# Edits to a minibinder against plant ribosomal protein L14

The target is a putative 60S ribosomal protein L14 from flowering plants (Mesangiospermae), possibly a single domain of it.

Target sequence: MSFQRYVEIGRVALINYGKEYGRLVVIVDVIDQNQALVDAPDIVRGQINFKRLSLTYIKIDIPKIPKKSKLIVAMDAADVKE

The site spans strands bearing target Leu14, Leu24 and Val26, together with loops around Tyr21, Pro41 and Ile60. An 89-residue minibinder meets it through its second, third and fourth helices.

Starting design: ESEIEKIITEEIEEALEKAGLGLSEKEIKKLAKALGKVAAKMMKERGESDEAAARKLGKRIGKNLALLILYLKEDPELYASFMKSFKNQ

A model of the two together, with the target as the first chain:
Amino acid sequence: MSFQRYVEIGRVALINYGKEYGRLVVIVDVIDQNQALVDAPDIVRGQINFKRLSLTYIKIDIPKIPKKSKLIVAMDAADVKE
Amino acid sequence: ESEIEKIITEEIEEALEKAGLGLSEKEIKKLAKALGKVAAKMMKERGESDEAAARKLGKRIGKNLALLILYLKEDPELYASFMKSFKNQ
């Protein structure tokens, strides 16, 4: 299987199921063959199954485990609940 | 492109334009098209074709994308990496 988008650190993805449907997240760690750690400006970093992610071609070159404060600062500054 | 994809794409474009991110029109359209395709596929996989749902999804994606870009602009290396990523599509 070869495609432009695969699960890796720095991959930007959309949540495709459940309450968080349509939220944009960044994969910040690959925990195992089925689960990733994701983070975003408007969420608390959390674990999610890869099947719940729809991958985009957008990838950010980040350290394997970026400091939470950089992402959380953006979340705190910009989060207007709707 | 489907009508649902077009609606989602246009909502994302509008959100990015309103956010004042310093992106060119070409950059905005390319980002919005890329996310619109993924979002439309998500809706199709749910069996959903409602235009109101497409607008809601596009607004959500556009808002979150604008927030991510604002965050990335605080770090020139991250921002440059982000911009390079969609350029190669």
């Amino acid at each position: 299987m070869s495609f432009q988008r695969y699960v890796e650190i720095g991959r930007v993805a959309l949540i495709n199921y459940g309450k968080e449907y349509g939220r944009l997240v960044v994969i910040v760690d690959v925990i195992d063959q089925n689960q990733a750690l994701v983070d975003a400006p408007d969420i608390v970093r959390g674990q999610i199954n890869f099947k719940r992610l729809s991958l985009t071609y957008i990838k950010i070159d980040i350290p394997k485990i970026p400091k939470k404060s950089k992402l959380i600062v953006a979340m705190d500054a910009a989060d207007v609940k709707e | 492109e489907s009508e649902i994809e077009k609606i989602i794409t246009e909502e994302i474009e509008e959100a990015l334009e309103k956010a004042g991110l310093g992106l060119s029109e070409k950059e905005i359209k390319k980002l919005a098209k890329a996310l619109g395709k993924v979002a439309a596929k998500m809706m199709k996989e749910r069996g959903e074709s409602d235009e109101a749902a497409a607008r809601k999804l596009g607004k959500r994606i556009g808002k979150n994308l604008a927030l991510l870009i604002l965050y990335l602009k605080e770090d020139p290396e991250l921002y440059a990496s982000f911009m390079k990523s969609f350029k190669n599509q």

All structures and binding effects here are computed estimates that only experiments could confirm. Each mutant is built on the best design so far, called the incumbent, and compared with it. Residues belong to the binder unless labelled as the target's.

## p.Leu35Ser + p.Ile61Glu + p.Leu78Val

This mutant is predicted to bind the target far worse than the starting design, which remains the incumbent. Originally, Leu35 and Ile61 rest against target Leu14, and Leu78 against target Ile60 and Ile62. The mutant cannot be placed reliably, so its contacts are unknown. Polar groups facing a leucine are a plausible cost, though the edits cannot be separated.

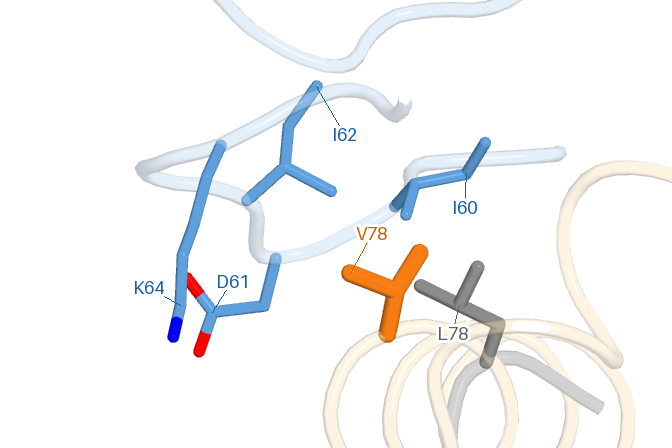
Close-up of p.Leu78Val with target Ile60, Asp61, Ile62 and Lys64, showing the old side chain in gray, the new in orange and the target in blue. Here and below, any dashes link polar atoms that lie close in one sampled model; only those that persist from model to model count as bonds in the text.

## p.Met42Val + p.Leu72Trp

In the model, this form performs on a par with the incumbent and is not kept. In helix 2, the shorter Val42 retains target Asn16 and Tyr21 but no longer reaches target Leu14 or Ser54. In helix 3, the larger Trp72 adds target Val12 and Ile58 to its contact with target Ile60. The changes may offset each other.

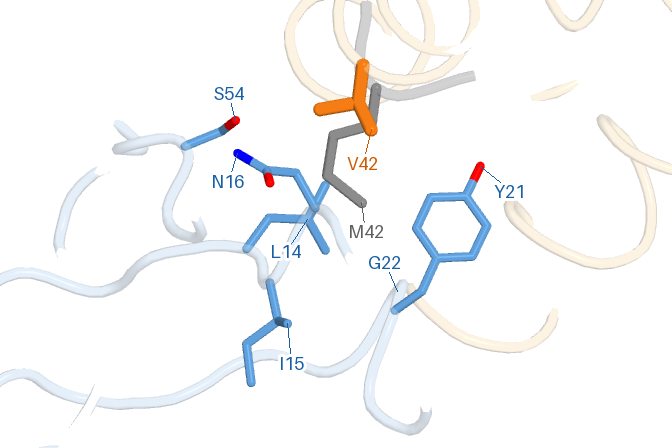
Position 42 in p.Met42Val, with target Leu14, Asn16, Tyr21 and Ser54.

## p.Asn64Ser + p.Tyr71Ser

As a result of these edits, predicted affinity is gained, and the mutant becomes the incumbent. Both lie in helix 3. Asn64 only grazes the target, whereas Ser64 touches target Arg23 and hydrogen-bonds to target Asp42 and the backbone of target Leu24. Position 71 trades target Leu71 for Pro41, and Leu35 shifts from target Leu14 to Leu24 and Thr56. Smaller side chains may let the helix seat better, but neither edit is tested alone.

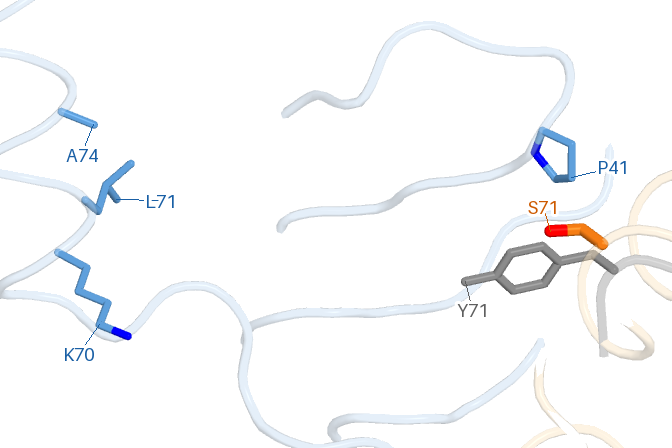
Position 71 in p.Tyr71Ser, with target Pro41, Lys70, Leu71 and Ala74.

## p.Ala39Lys + p.Met42Arg + p.Ile61Gly

These edits push predicted binding sharply downward and are discarded. Lys39 reaches target Leu14, which alanine only brushes, and hydrogen-bonds to the backbone of target Gly22. Arg42 bonds to the backbone of target Asn16 but gives up target Leu14 and Ser54. Gly61 also loses target Leu14. The new bonds probably cannot pay for removing nonpolar cover, and glycine may weaken helix 3.

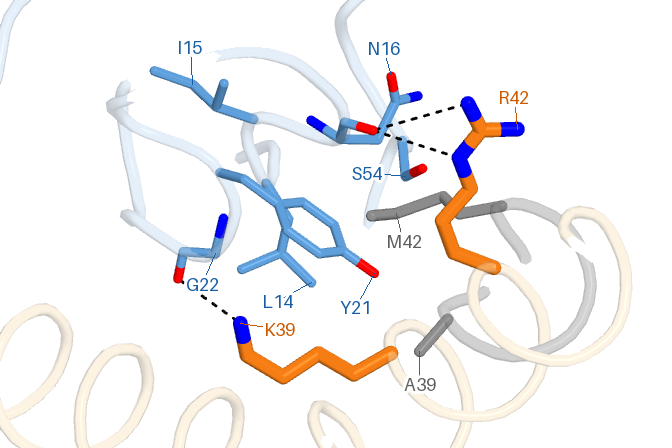
The p.Met42Arg and p.Ala39Lys edits, with target Leu14, Asn16, Tyr21 and Gly22.

## p.Ile61Thr + p.Leu78Met + p.Ser81Thr

Of the incumbent and this mutant, neither is the clearly better predicted binder, so the incumbent stays. Thr61, branched like isoleucine, keeps target Leu14 and adds a hydrogen bond to the backbone of target Gly22. In helix 4, Met78 holds target Ile60 but loses Ile62, while Thr81 preserves serine's bond to the backbone of target Asp61. Similar sizes may explain the tolerance.

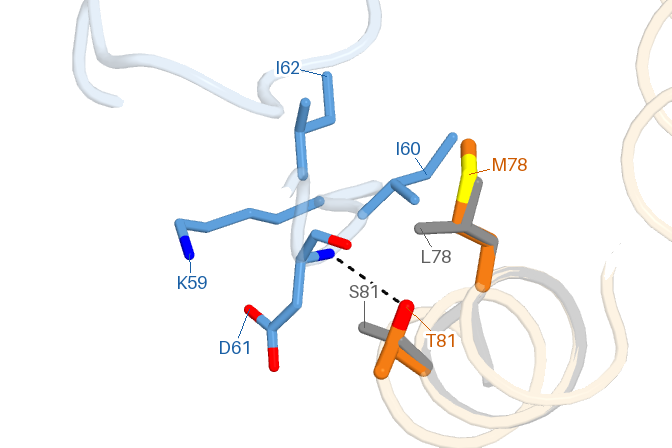
The p.Ser81Thr and p.Leu78Met edits, with target Lys59, Ile60, Asp61 and Ile62.

## p.Leu35Val + p.Glu74Lys

With these edits, affinity is expected to stay put, and the incumbent is retained. Leu35 sits against target Leu24 and Thr56, while the shorter Val35 only skims target Leu14 and Ile58. Neighbouring Val38 picks up target Leu55, perhaps compensating. Position 74 makes no lasting target contact with either charge.

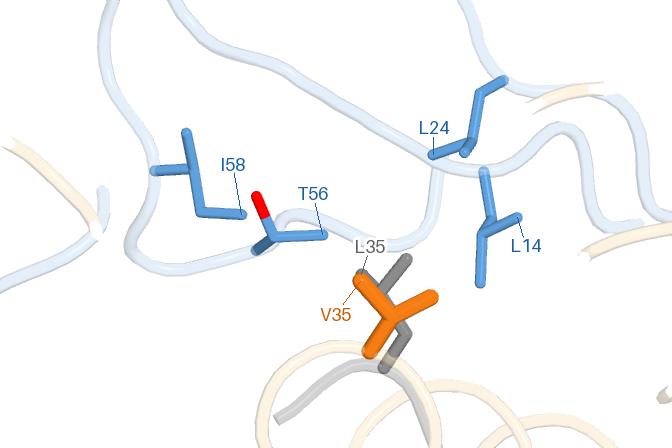
Position 35 in p.Leu35Val, with target Leu14, Leu24, Thr56 and Ile58.

## p.Ile4Pro + p.Glu45Asp + p.Glu74Lys

This mutant is predicted to bind better and takes over as the incumbent. Positions 4 and 45 have no stable target contact before or after. Lys74, at the end of helix 3, now hydrogen-bonds to the backbone of target Ala77. Ser64 and Leu68 settle against target Leu24, and Leu68 also reaches target Met75. The previous mutant carries Lys74 without that bond or a gain, so lysine alone cannot be credited.

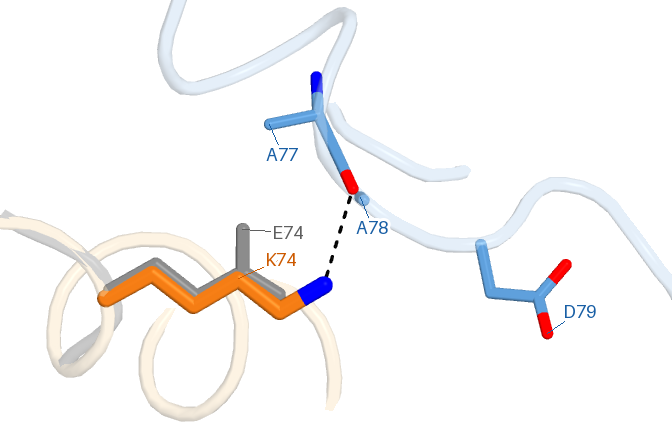
The p.Glu74Lys edit with target Ala77, Ala78 and Asp79, the old binder overlaid on the new pose.

## p.Ala39Ser + p.Leu67Tyr + p.Leu72Gln

Against the target, this form is computed to perform far worse than the incumbent and is dropped. Ser39, like alanine, hardly meets target Leu14. Tyr67 keeps target Asp42 but exchanges Pro41 for Val80, and Gln72 puts a polar amide where leucine meets target Ile60. Val38 also loses target Ser54 and Thr56. Added bulk and poorly placed polarity may both contribute.

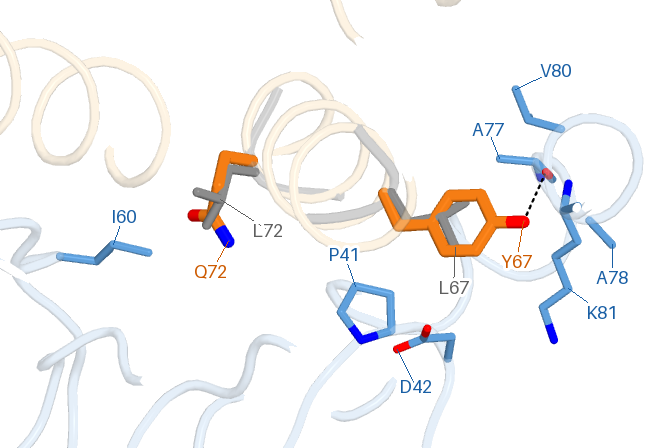
The p.Leu67Tyr and p.Leu72Gln edits with target Pro41, Asp42, Ile60 and Val80, the old binder overlaid on the new pose.

## p.Lys29Glu + p.Leu35Val

Predicted affinity is lost with this pair, so the incumbent stands. Position 29 has no persistent target contact in either form. Val35 again gives up target Leu24 and Thr56, and this time Ser64 and Leu68 lose their packing on target Leu24 too. Because Val35 is tolerated in an earlier mutant, the charge reversal or the changed background may matter.

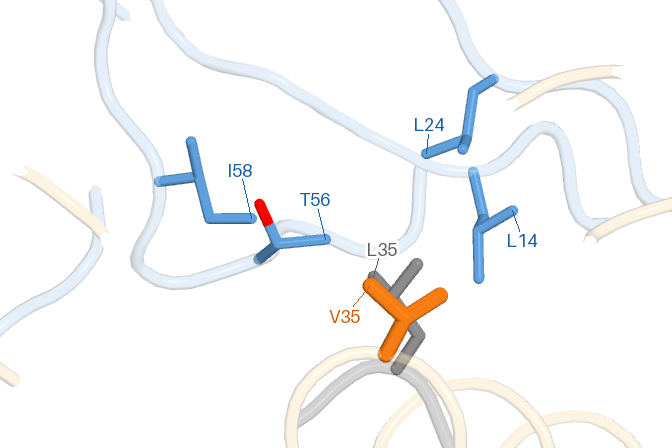
The p.Leu35Val edit, with target Leu14, Leu24, Thr56 and Ile58.

## p.Lys74Ser + p.Phe82Tyr + p.Asn88Tyr

Together these edits push modelled binding downward and are not adopted. Ser74 lacks lysine's bond to the backbone of target Ala77, probably for want of reach. Tyr82 keeps phenylalanine's contacts with target Ile58 and Ile60 but brings a hydroxyl to a nonpolar patch. Position 88, in the tail, still has no regular partner. Either the lost bond or the hydroxyl could be costly.

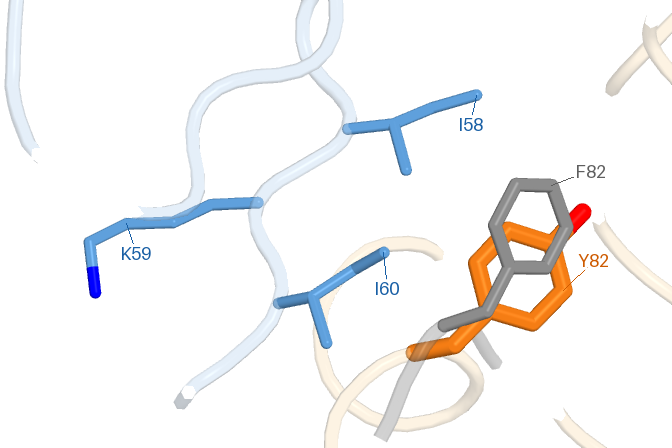
Position 82 in p.Phe82Tyr, with target Ile58, Lys59 and Ile60.

## p.Met42Leu + p.Leu65Val + p.Ser81Met

Of the two designs, the better predicted binder is the incumbent, by a wide margin. Leu42 loses target Leu14 and Ser54, but so does the tolerated Val42, making that an incomplete explanation. Val65 still touches target Leu24. Met81 adds packing on target Asp61 and Ile62 yet forfeits the backbone bond to target Asp61, which suggests that a small hydroxyl suits this position.

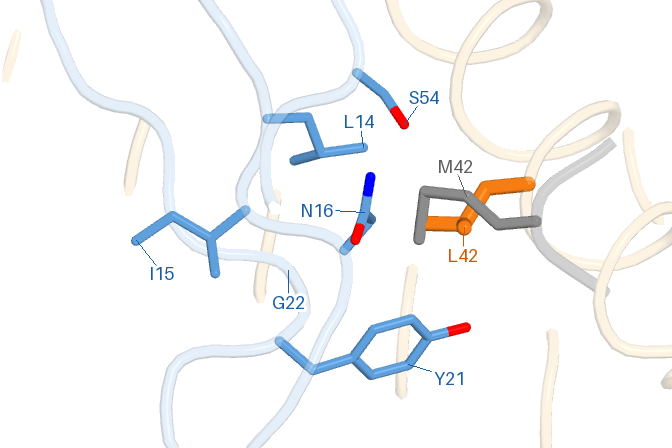
Position 42 in p.Met42Leu, with target Leu14, Asn16, Tyr21 and Ser54.

## p.Glu77Arg + p.Phe86Gln

With these helix 4 edits, predicted affinity stays about level, and the incumbent remains. Arg77 abandons the salt bridges that glutamate forms with target Lys64 and Lys70. Gln86 touches and hydrogen-bonds to target Tyr57, which phenylalanine only grazes. Either the effects cancel or the salt bridges contribute little.

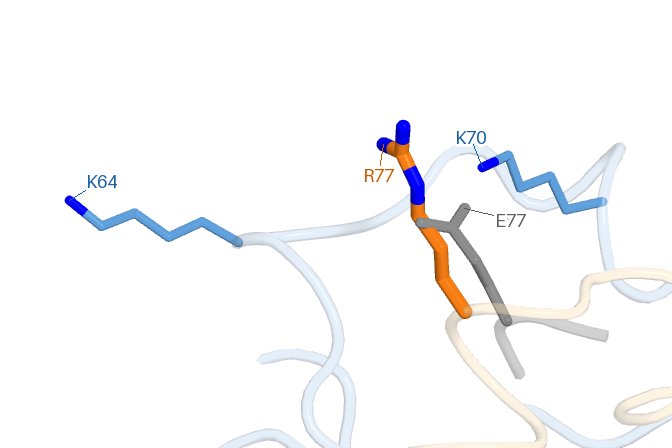
Position 77 in p.Glu77Arg, with target Lys64 and Lys70.

## p.Leu67Ile + p.Glu77Ala + p.Phe86Val

This mutant is predicted to bind about equally well and is not carried forward. Ile67 preserves leucine's contacts with target Pro41 and Asp42, and Val86 remains marginal near target Tyr57. Ala77 removes the salt bridges again, now with no new bond at position 86. They therefore look dispensable, as is common for charge pairs on a surface.

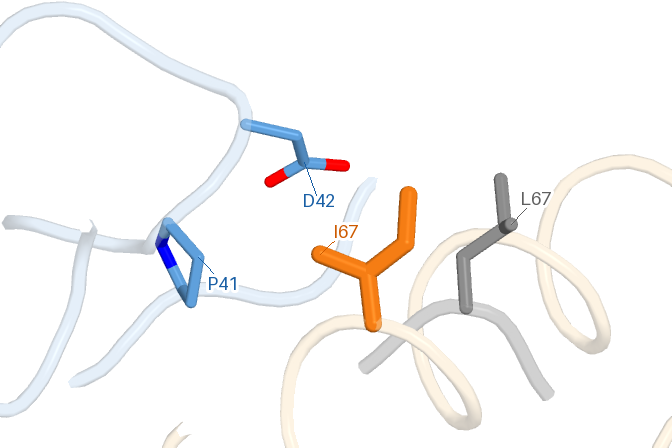
Position 67 in p.Leu67Ile, with target Pro41 and Asp42.

## p.Arg60Lys + p.Ser85Asn + p.Phe86Trp

In the predictions, this form performs worse than the incumbent and is set aside. Lys60, in helix 3, keeps arginine's bonds to the backbone of target Lys19 and Tyr21 and avoids the like charge of target Arg23. Asn85 retains the backbone bond to target Lys59 but loses the one to target Tyr57. Trp86 takes over serine's contact with target Ile58. The decline may reflect position 85, or Leu68 and Lys74 losing contacts elsewhere.

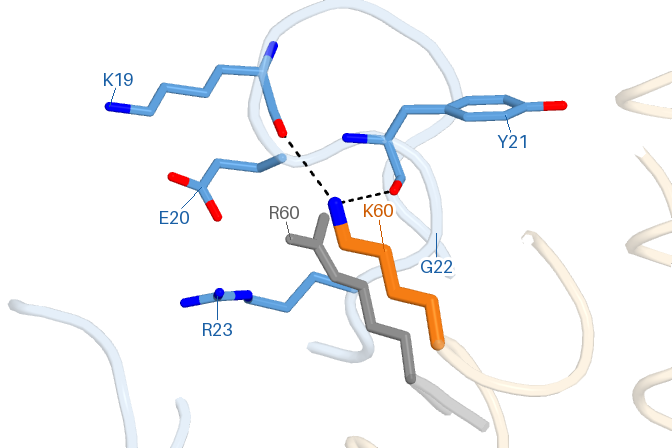
Position 60 in p.Arg60Lys, with target Lys19, Tyr21, Gly22 and Arg23.

## p.Leu35His + p.Leu57Met

As a result of these edits, computed affinity falls, leaving the incumbent in place. His35 only brushes target Leu24 and Thr56, where leucine sits snugly, while Met57 keeps leucine's contact with target Tyr21. A polar ring probably fits poorly at position 35, although Ser85 also loses its backbone bond to target Tyr57.

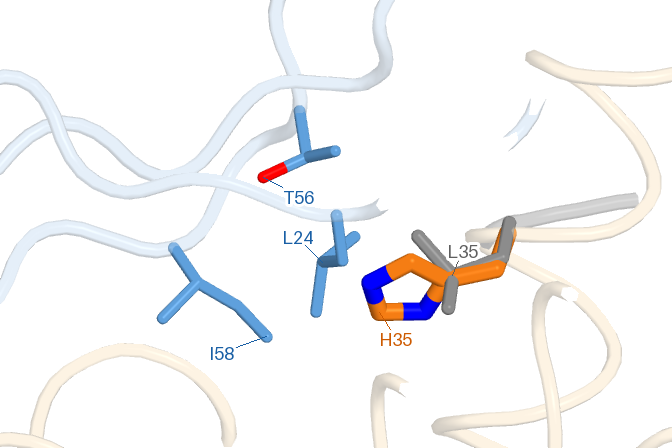
Position 35 in p.Leu35His, with target Leu24, Thr56 and Ile58.

## p.Leu68Arg + p.Lys74Leu + p.Glu77Phe

These edits push predicted binding downward and are not kept. Arg68 retains target Leu24, Val26 and Pro41 and forms a salt bridge with target Asp39, but loses target Met75. Leu74 cannot make lysine's bond to target Ala77, and Phe77 trades its salt bridges for contact with target Asp61. Placing a charge among nonpolar residues may cost more than the new bridge returns.

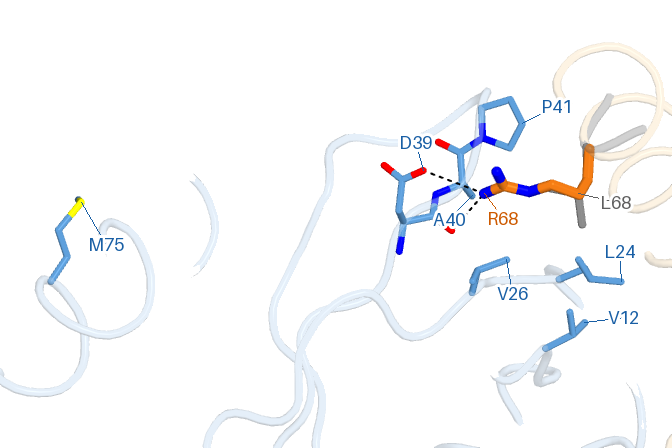
Position 68 in p.Leu68Arg, with target Leu24, Val26, Asp39, Pro41 and Met75.

## The final design and what the target favors

The best design carries p.Ile4Pro + p.Glu45Asp + p.Asn64Ser + p.Tyr71Ser + p.Glu74Lys. It is predicted to bind far better than the starting design, with a confidently modelled interface.

Final sequence: ESEPEKIITEEIEEALEKAGLGLSEKEIKKLAKALGKVAAKMMKDRGESDEAAARKLGKRIGKSLALLILSLKKDPELYASFMKSFKNQ

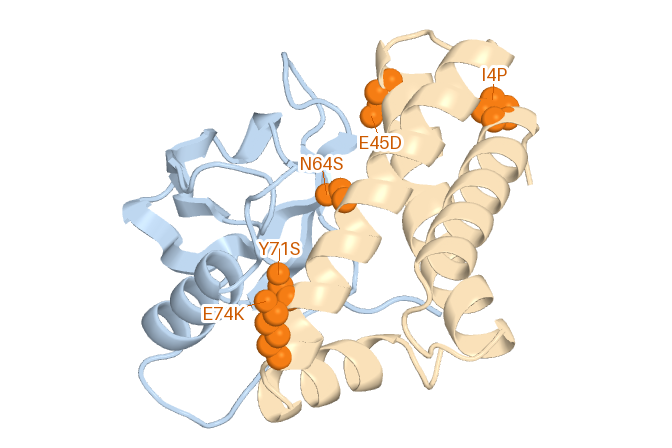
The final complex, with the target in pale blue, the binder in pale orange and side chains that differ from the start as orange spheres.

The predictions favor broad nonpolar cover. Val38, Met42 and Ile61 surround target Leu14, while Leu35, Leu65 and Leu68 meet target Leu24. Leu67 lies against target Pro41, and Leu72, Leu78 and Phe82 against target Ile60. Some alternatives appear tolerated, including Val42, Thr61, Ile67, Trp72 and Met78.

Polar groups seem most useful where they reach the target's backbone. The models favor serine at position 64, paired with serine at 71, and small hydroxyl side chains at 81 and 85. Arg60 and Lys74 supply backbone bonds over longer distances, whereas the salt bridges of Glu77 appear optional.

Since every mutant combines edits, the warnings are inferences. The predictions argue against serine or histidine at 35, glycine at 61, charge at 42, 61 or 68, tyrosine at 67, glutamine at 72 and bulk at 81. A new hydrogen bond or salt bridge is not expected to make up for disrupted nonpolar packing.